Biochemist: What stands out at this site on the NAD(P)-binding domain-containing protein from Lonsdalea britannica?

Structural biologist: A histidine on a strand, beside a hydrophobic patch. Bear in mind that every structure and outcome here is computed, not measured.

Biochemist: The target sequence is MTKHISLVGVGVLGKAIALRLRQCQYTLSLYNRTASKAEALTGSGVHAVSSLSQLLTRKAPIILICLTDAQATKTLFCTPEIKNKLEECQPLIVNISTIGPQDSQHMEAFFQRHGAHYVEAPFPGAPKARAPANWLAG

The starting nanobody, numbered sequentially, is QVQLQESGGGLVQAGGSLRLSCAASGSVSSINSVGWYRQAPGKQRELVAVIALDLGFYADSVKGRFTISRDNAKNTVYLQMDSLRPEDTAVYYCNARLAYSRRGGYWGQGTQVTVSS

A model of the two together, with the target as the first chain:
Amino acid sequence: MTKHISLVGVGVLGKAIALRLRQCQYTLSLYNRTASKAEALTGSGVHAVSSLSQLLTRKAPIILICLTDAQATKTLFCTPEIKNKLEECQPLIVNISTIGPQDSQHMEAFFQRHGAHYVEAPFPGAPKARAPANWLAG
Amino acid sequence: QVQLQESGGGLVQAGGSLRLSCAASGSVSSINSVGWYRQAPGKQRELVAVIALDLGFYADSVKGRFTISRDNAKNTVYLQMDSLRPEDTAVYYCNARLAYSRRGGYWGQGTQVTVSS
């Protein structure tokens, strides 16, 4: 089974996650506002795309979000084209960033309204959390 | 089209365990993910756990106590619920999201879980 994960945000944490997922044999599609950061990781099984629209067109079942804050995420996803593609693809959205409870509620409502499951899984910051042993193979 | 049938609910004392099943039939190869939601009396329905690919993800309120898993041969997703608490009392629904299936996917009928003190 080909395991395809898309990642939005290739900063310091996003890069570390991408490298770990590649070690676990996931195929990756990467998007970053600064394209050179995603392009630097291209190779066997890792593809950089130039837009969030192109990322969604690849139809990965899981999209990881690793951005600095909730507003950046909402701004990036809150266009008519992206909303339509979310409704078409119905992905699982996993927000890895730590955000506040109000932003968390708004983010969950936004993605669920547009057809996606939404969860938050801060990496590696789940203190005392008992994540499954294979969750984001750590 | 996908049909989902939940089972495994019931009454259990606090600290006990239950395993819920969500059996899928129909166009099961199109399923992207399966989530378990729950709705307690007077509350909004909330996501509890979701599985996609080989990865499970959980709401904070159930992390460490609940485990989601999948048996592809039976087209069934399980929710193992351990260390149950009275606040876990709810109707539990499974939801399958399919590529190209608009607007929130397909729901099962729900199964009642009641946790007594």
């Amino acid at each position: 089974m080909t395991k395809h994960i898309s990642l939005v945000g290739v900063g310091v944490l996003g890069k570390a996650i991408a490298l770990r997922l590649r070690q676990c044999q996931y195929t990756l599609s990467l998007y970053n506002r600064t394209a050179s950061k995603a392009e630097a990781l291209t190779g066997s099984g890792v593809h950089a795309v130039s837009s969030l629209s192109q990322l969604l067109t690849r139809k990965a079942p899981i999209i990881l979000i690793c951005l600095t804050d909730a507003q950046a995420t909402k701004t990036l996803f809150c266009t008519p084209e992206i909303k339509n593609k979310l409704e078409e693809c119905q992905p699982l959205i996993v927000n890895i960033s730590t955000i506040g409870p109000q932003d968390s509620q708004h983010m969950e409502a936004f993605f669920q309204r547009h057809g996606a499951h939404y969860v938050e899984a801060p990496f590696p910051g789940a203190p005392k959390a008992r994540a499954p042993a294979n969750w984001l193979a750590g | 089209q996908v049909q989902l049938q939940e089972s495994g609910g019931g009454l259990v004392q606090a600290g006990g365990s239950l395993r819920l099943s969500c059996a899928a039939s129909g166009s099961v190869s199109s399923i992207n993910s399966v989530g378990w939601y729950r709705q307690a009396p007077g509350k909004q329905r909330e996501l509890v756990a979701v599985i996609a690919l080989d990865l499970g993800f959980y709401a904070d309120s159930v992390k460490g106590r609940f485990t989601i898993s999948r048996d592809n041969a039976k087209n069934t997703v399980y929710l193992q619920m351990d260390s149950l608490r009275p606040e876990d009392t709810a109707v539990y629904y499974c939801n399958a999201r399919l590529a190209y299936s608009r607007r929130g996917g397909y729901w099962g009928q729900g199964t009642q879980v009641t946790v007594s003190s």

Each mutant builds on the parent, the best binder so far. What should R97N with Y100G, in CDR3, do to engagement?

Structural biologist: Probably strengthen it, so this becomes the parent. N97 keeps arginine's packing against target Q90 and H117 and adds a hydrogen bond to target G115's backbone. G100 gives up target K59 but retains the backbone bond to target E88. Binder N95 also gains a bond to H117. Either mutation could be responsible.

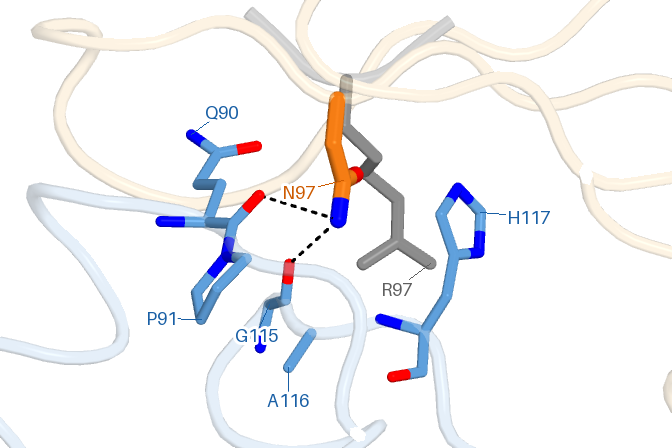
R97N near target Q90, G115 and H117, with the old side chain gray, the new orange and target residues blue. Throughout, dashed lines are the polar contacts of just the one model drawn; the text counts only contacts that most of the models share.

Biochemist: Do G35Q in CDR1 and N95M in CDR3 leave binding intact?

Structural biologist: No, they are predicted to impair it. Methionine cannot replace asparagine's hydrogen bond to target H117. Q35 only grazes target L92 and V119, and the pose shifts, possibly to accommodate its bulk.

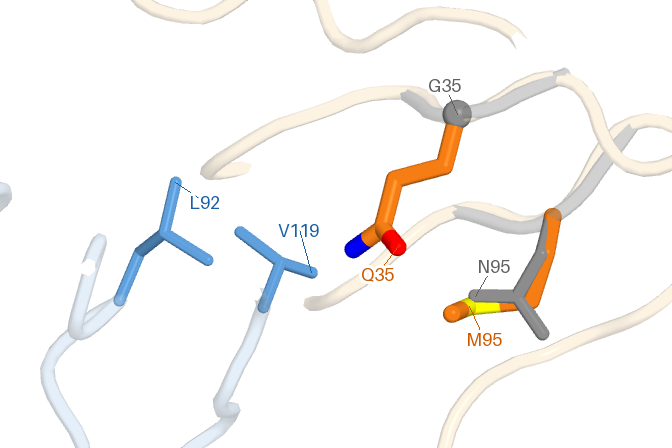
N95M and G35Q near target L92 and V119, with the old binder laid onto the new pose.

Biochemist: Do L53I and Y58D, in CDR2, improve recognition?

Structural biologist: No, predicted recognition is about the same, so the parent stays. Isoleucine keeps target P61 and I62, trading M1 and I5 for K3. Binder position 58 hardly reaches the target either way.

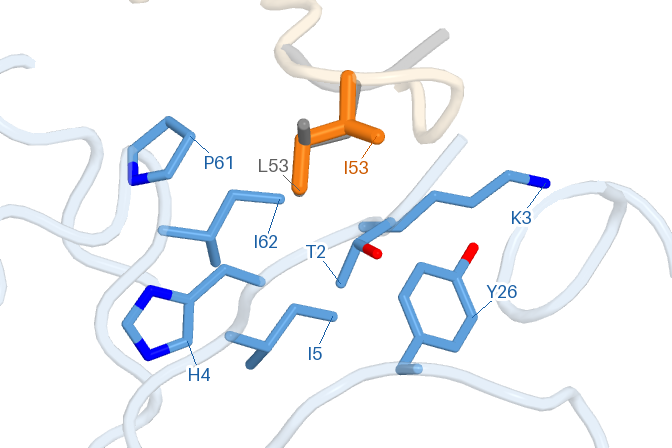
L53I beside target K3, I5, Y26, P61 and I62.

Biochemist: Where does A99S, in CDR3, land relative to the parent?

Structural biologist: On par in the predictions, and it is not kept. Both residues merely brush target E88 and C89, so the hydroxyl apparently adds little.

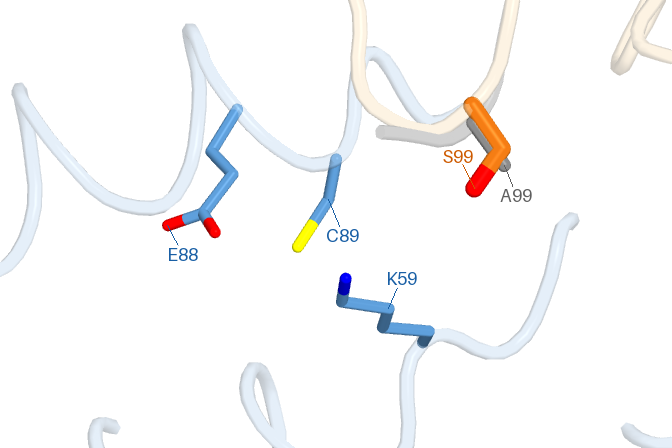
A99S near target K59, E88 and C89.

Biochemist: Predict the consequence of G35T with R102N, in CDR3.

Structural biologist: Probably much weaker engagement. Arginine's salt bridge to target E88 and hydrogen bond to target N84 give way to a bond with target Q90. T35 finds no lasting contact, and the pose shifts. Lost charge pairing and crowding are both plausible causes.

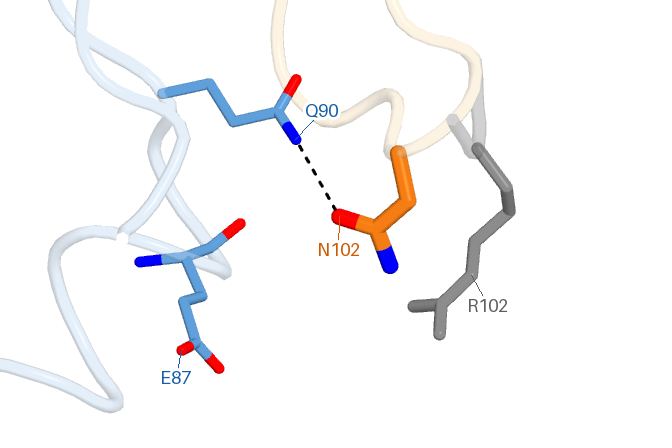
R102N near target E87 and Q90, with the old binder laid onto the new pose.

Biochemist: Does binding survive F57Q in CDR2 with G105N in CDR3?

Structural biologist: It is predicted to suffer badly. In the parent, F57 lies against target I62, L92, V94, V119, P132 and W135, while G105's backbone bonds to target Q90. The mutant cannot be placed reliably, though polar glutamine seems ill suited to that patch.

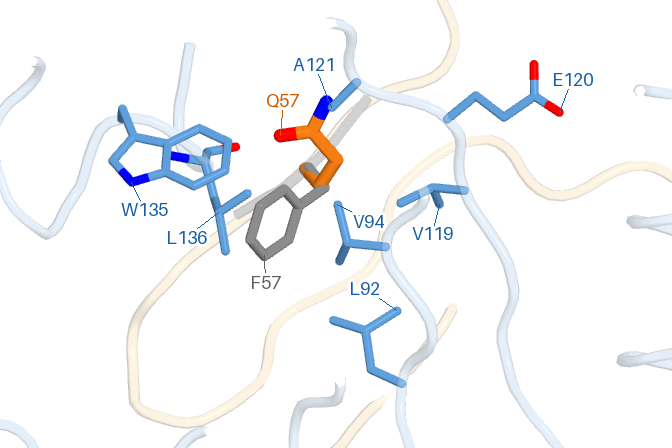
F57Q with target L92, V94, V119 and W135.

Biochemist: Does F57V alone improve recognition?

Structural biologist: No, predicted recognition worsens sharply. Valine retains only target V94 and V119 from that patch. Hydrophobicity evidently needs to come with reach.

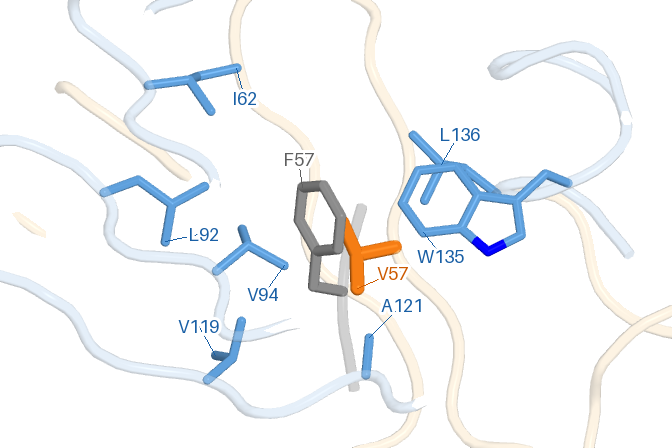
F57V among target I62, L92, V94, V119 and W135.

Biochemist: Where does A52G, in CDR2, land?

Structural biologist: Above the parent in the predictions, and it takes over. Glycine loosens alanine's contact with target I62 and L92, but binder S33 gains packing on L92 and a hydrogen bond to target H117, which binder Y37 releases. Removing the methyl may let the loops settle differently.

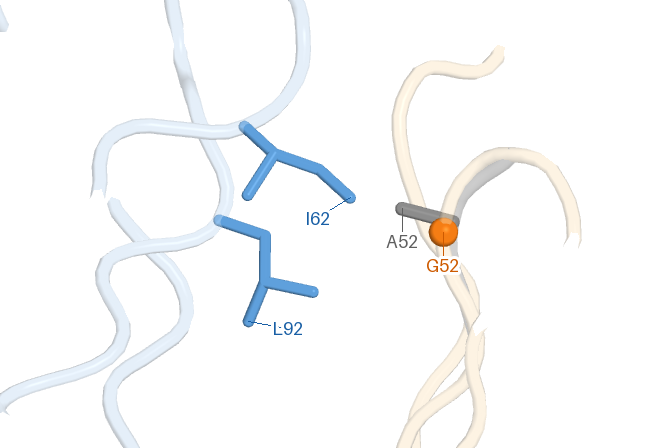
A52G beside target I62 and L92.

Biochemist: What do you expect from F57L with G105R?

Structural biologist: Probably weaker engagement. Leucine holds target V94 and V119 but loses L92, again suggesting the ring covers the patch better. Arginine gains no stable contact where glycine skimmed target Q90, and may share the blame.

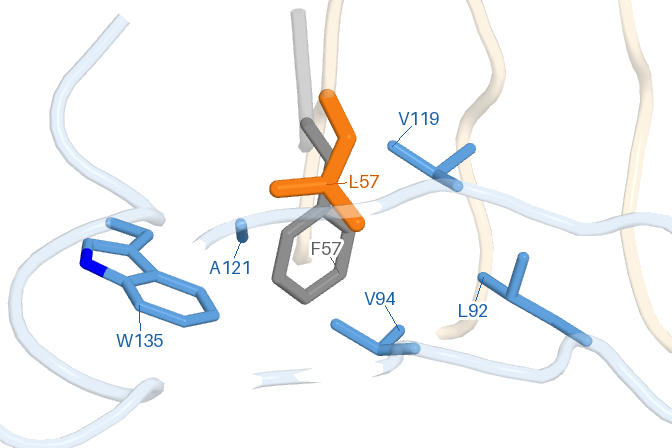
F57L near target L92, V94, V119 and W135.

Biochemist: Does S33T, in CDR1, leave binding intact?

Structural biologist: No, modelled binding weakens. Threonine still touches target L92 but loses the hydrogen bond to target H117, even though binder Y37 regains one. Its methyl may misorient the hydroxyl.

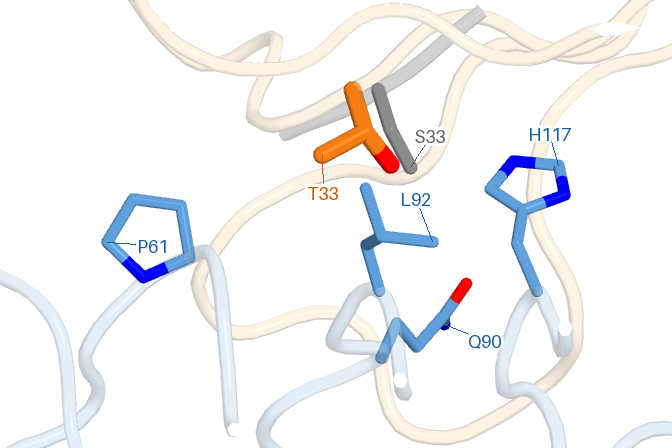
S33T near target P61, Q90, L92 and H117.

Biochemist: Is recognition improved by S33G with G105A?

Structural biologist: No, it is predicted to be far worse. Glycine surrenders both serine's packing on target L92 and its bond to target H117. A105 just skims target Q90, as glycine does, though a cost there remains possible.

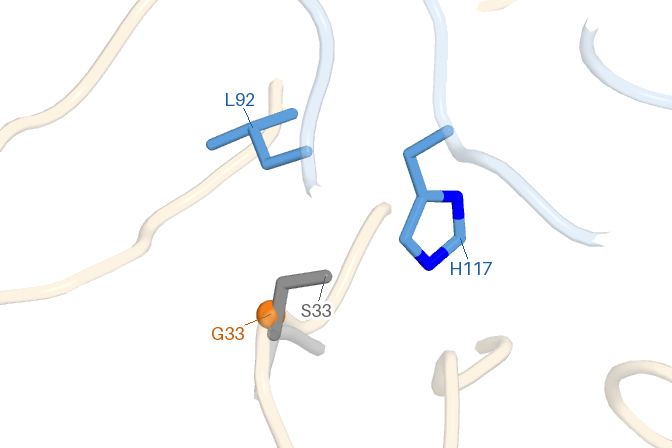
S33G beside target L92 and H117.

Biochemist: Where does L53E fall?

Structural biologist: Below the parent, by prediction. Glutamate keeps target K3, P61 and I62 but loses I5 and Y26. It forms no salt bridge with K3, so its charge probably sits uncompensated against nonpolar neighbors.

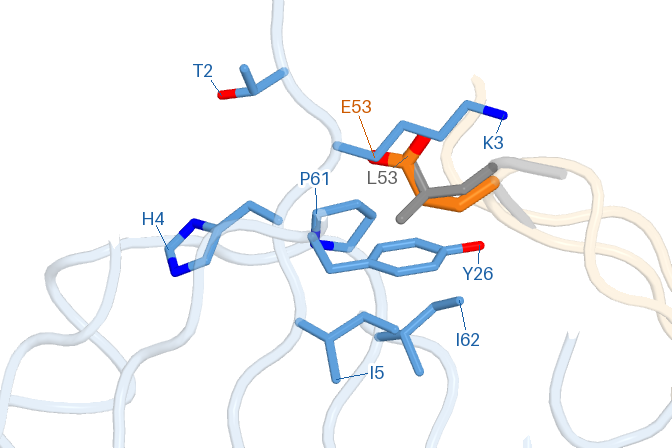
L53E among target K3, I5, Y26, P61 and I62.

Biochemist: Predict the effect of Y58P with S101G, in CDR3.

Structural biologist: Probably stronger engagement, and both are carried forward. P58 grazes target V119, where tyrosine has no lasting contact. G101 bonds to target Q90 through its backbone, replacing serine's bond. Binder L98 gains a backbone bond to Q90, A99 meets target C89, and R103 forms a salt bridge with target E87. Glycine may help CDR3 nestle in, but proline could contribute too.

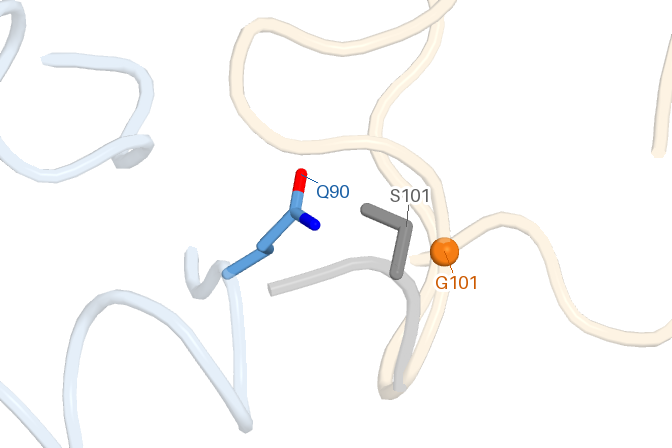
S101G beside target Q90.

Biochemist: Do V50L in CDR2 and A96F in CDR3 preserve binding?

Structural biologist: No, the prediction is weaker binding. Leucine adds target Y118 to valine's contacts with L92, H117 and V119. F96 loses alanine's faint touch on H117, and CDR3 loses contacts with target E88 and C89, perhaps displaced by the added bulk.

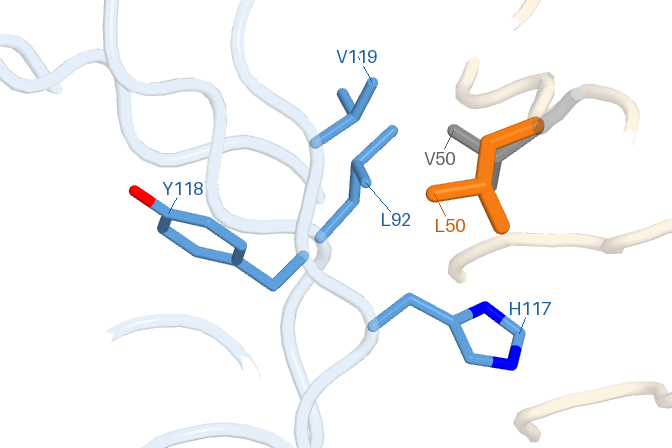
V50L against target L92, H117, Y118 and V119.

Biochemist: Do S33F and G101E improve recognition?

Structural biologist: No, computed recognition falls steeply. Phenylalanine rests against target L92 and H117 but cannot supply serine's hydrogen bond, and E101 loses the backbone bond to target Q90. The pose shifts, and binder N32 releases the backbone of target C89 and Q90.

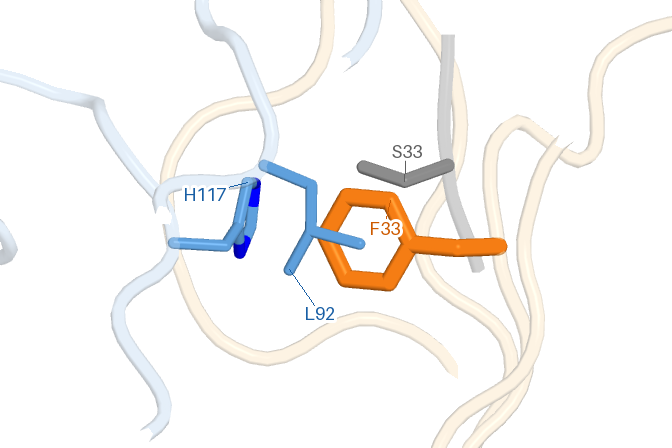
S33F beside target L92 and H117.

Biochemist: Where does S33L with R102T land?

Structural biologist: Below the parent in the predictions. Leucine touches target P61, P91 and L92, but the serine bond to target H117 disappears, as do binder N32's bonds. T102 keeps the backbone bond to target Q90. Extra packing seems a poor substitute, though threonine may also cost something.

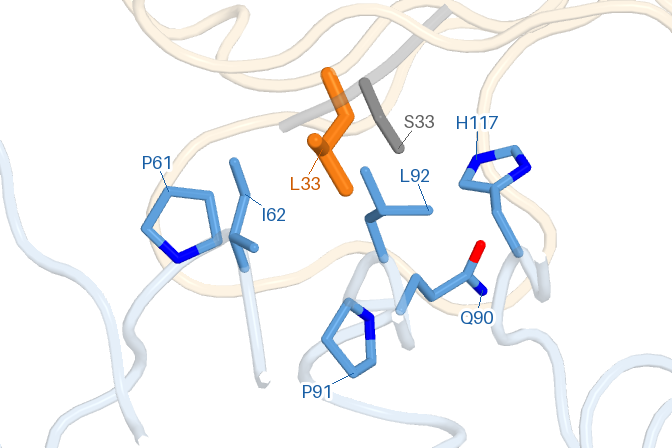
S33L near target P61, P91, L92 and H117.

Biochemist: What should G35N with G101T do?

Structural biologist: Probably weaken engagement greatly. N35 contacts target H117 more closely than glycine, and T101 keeps the backbone bond to target Q90. Yet binder L47, L98 and A99 lose target V119, Q90 and C89, respectively. Either new side chain might disturb the fit.

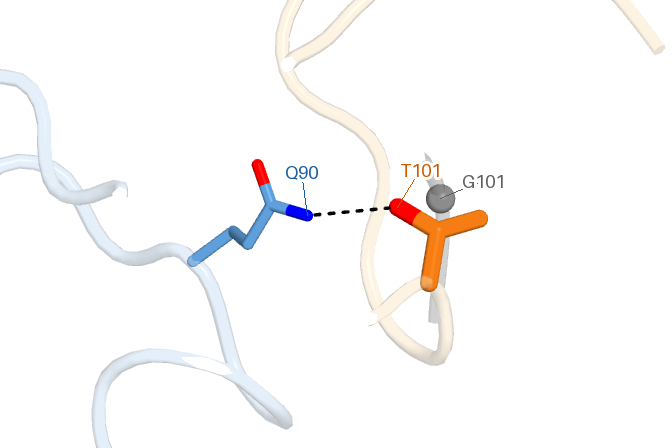
G101T beside target Q90.

Biochemist: Which design is best overall?

Structural biologist: The one carrying A52G, Y58P, R97N, Y100G and S101G. It is predicted to bind far better than the start, with a confidently modelled interface. Its sequence is QVQLQESGGGLVQAGGSLRLSCAASGSVSSINSVGWYRQAPGKQRELVAVIGLDLGFPADSVKGRFTISRDNAKNTVYLQMDSLRPEDTAVYYCNANLAGGRRGGYWGQGTQVTVSS

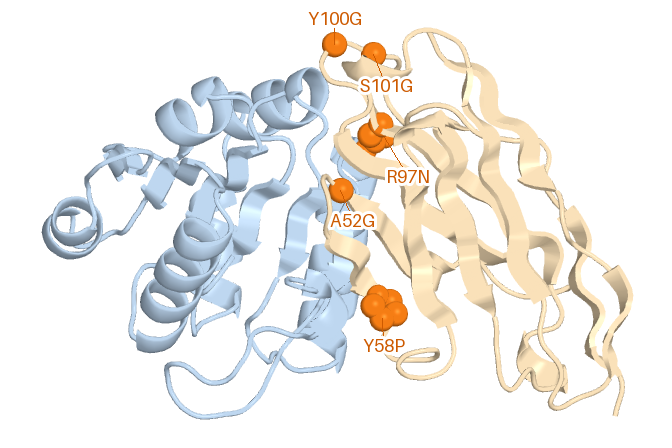
The final complex, with the target pale blue, the binder pale orange and side chains that differ from the start as orange spheres.

Biochemist: So what does this target want from a binder?

Structural biologist: The predictions favor small polar partners for target H117, namely binder S33 and N95, with N97 bonding to the nearby backbone. They favor a large ring at binder 57 over target L92, V94 and V119, and an aliphatic residue at 53 against target P61 and I62. CDR3's backbone bonds to target E88 and Q90, while binder D54 and R103 pair with target K3 and E87.

Glycine is favored at binder 52 and, on evidence from paired mutations, at 35, 100 and 101. The predictions argue against replacing S33, shrinking F57, putting an acid at 53, or adding bulk that gains contacts at the expense of existing hydrogen bonds.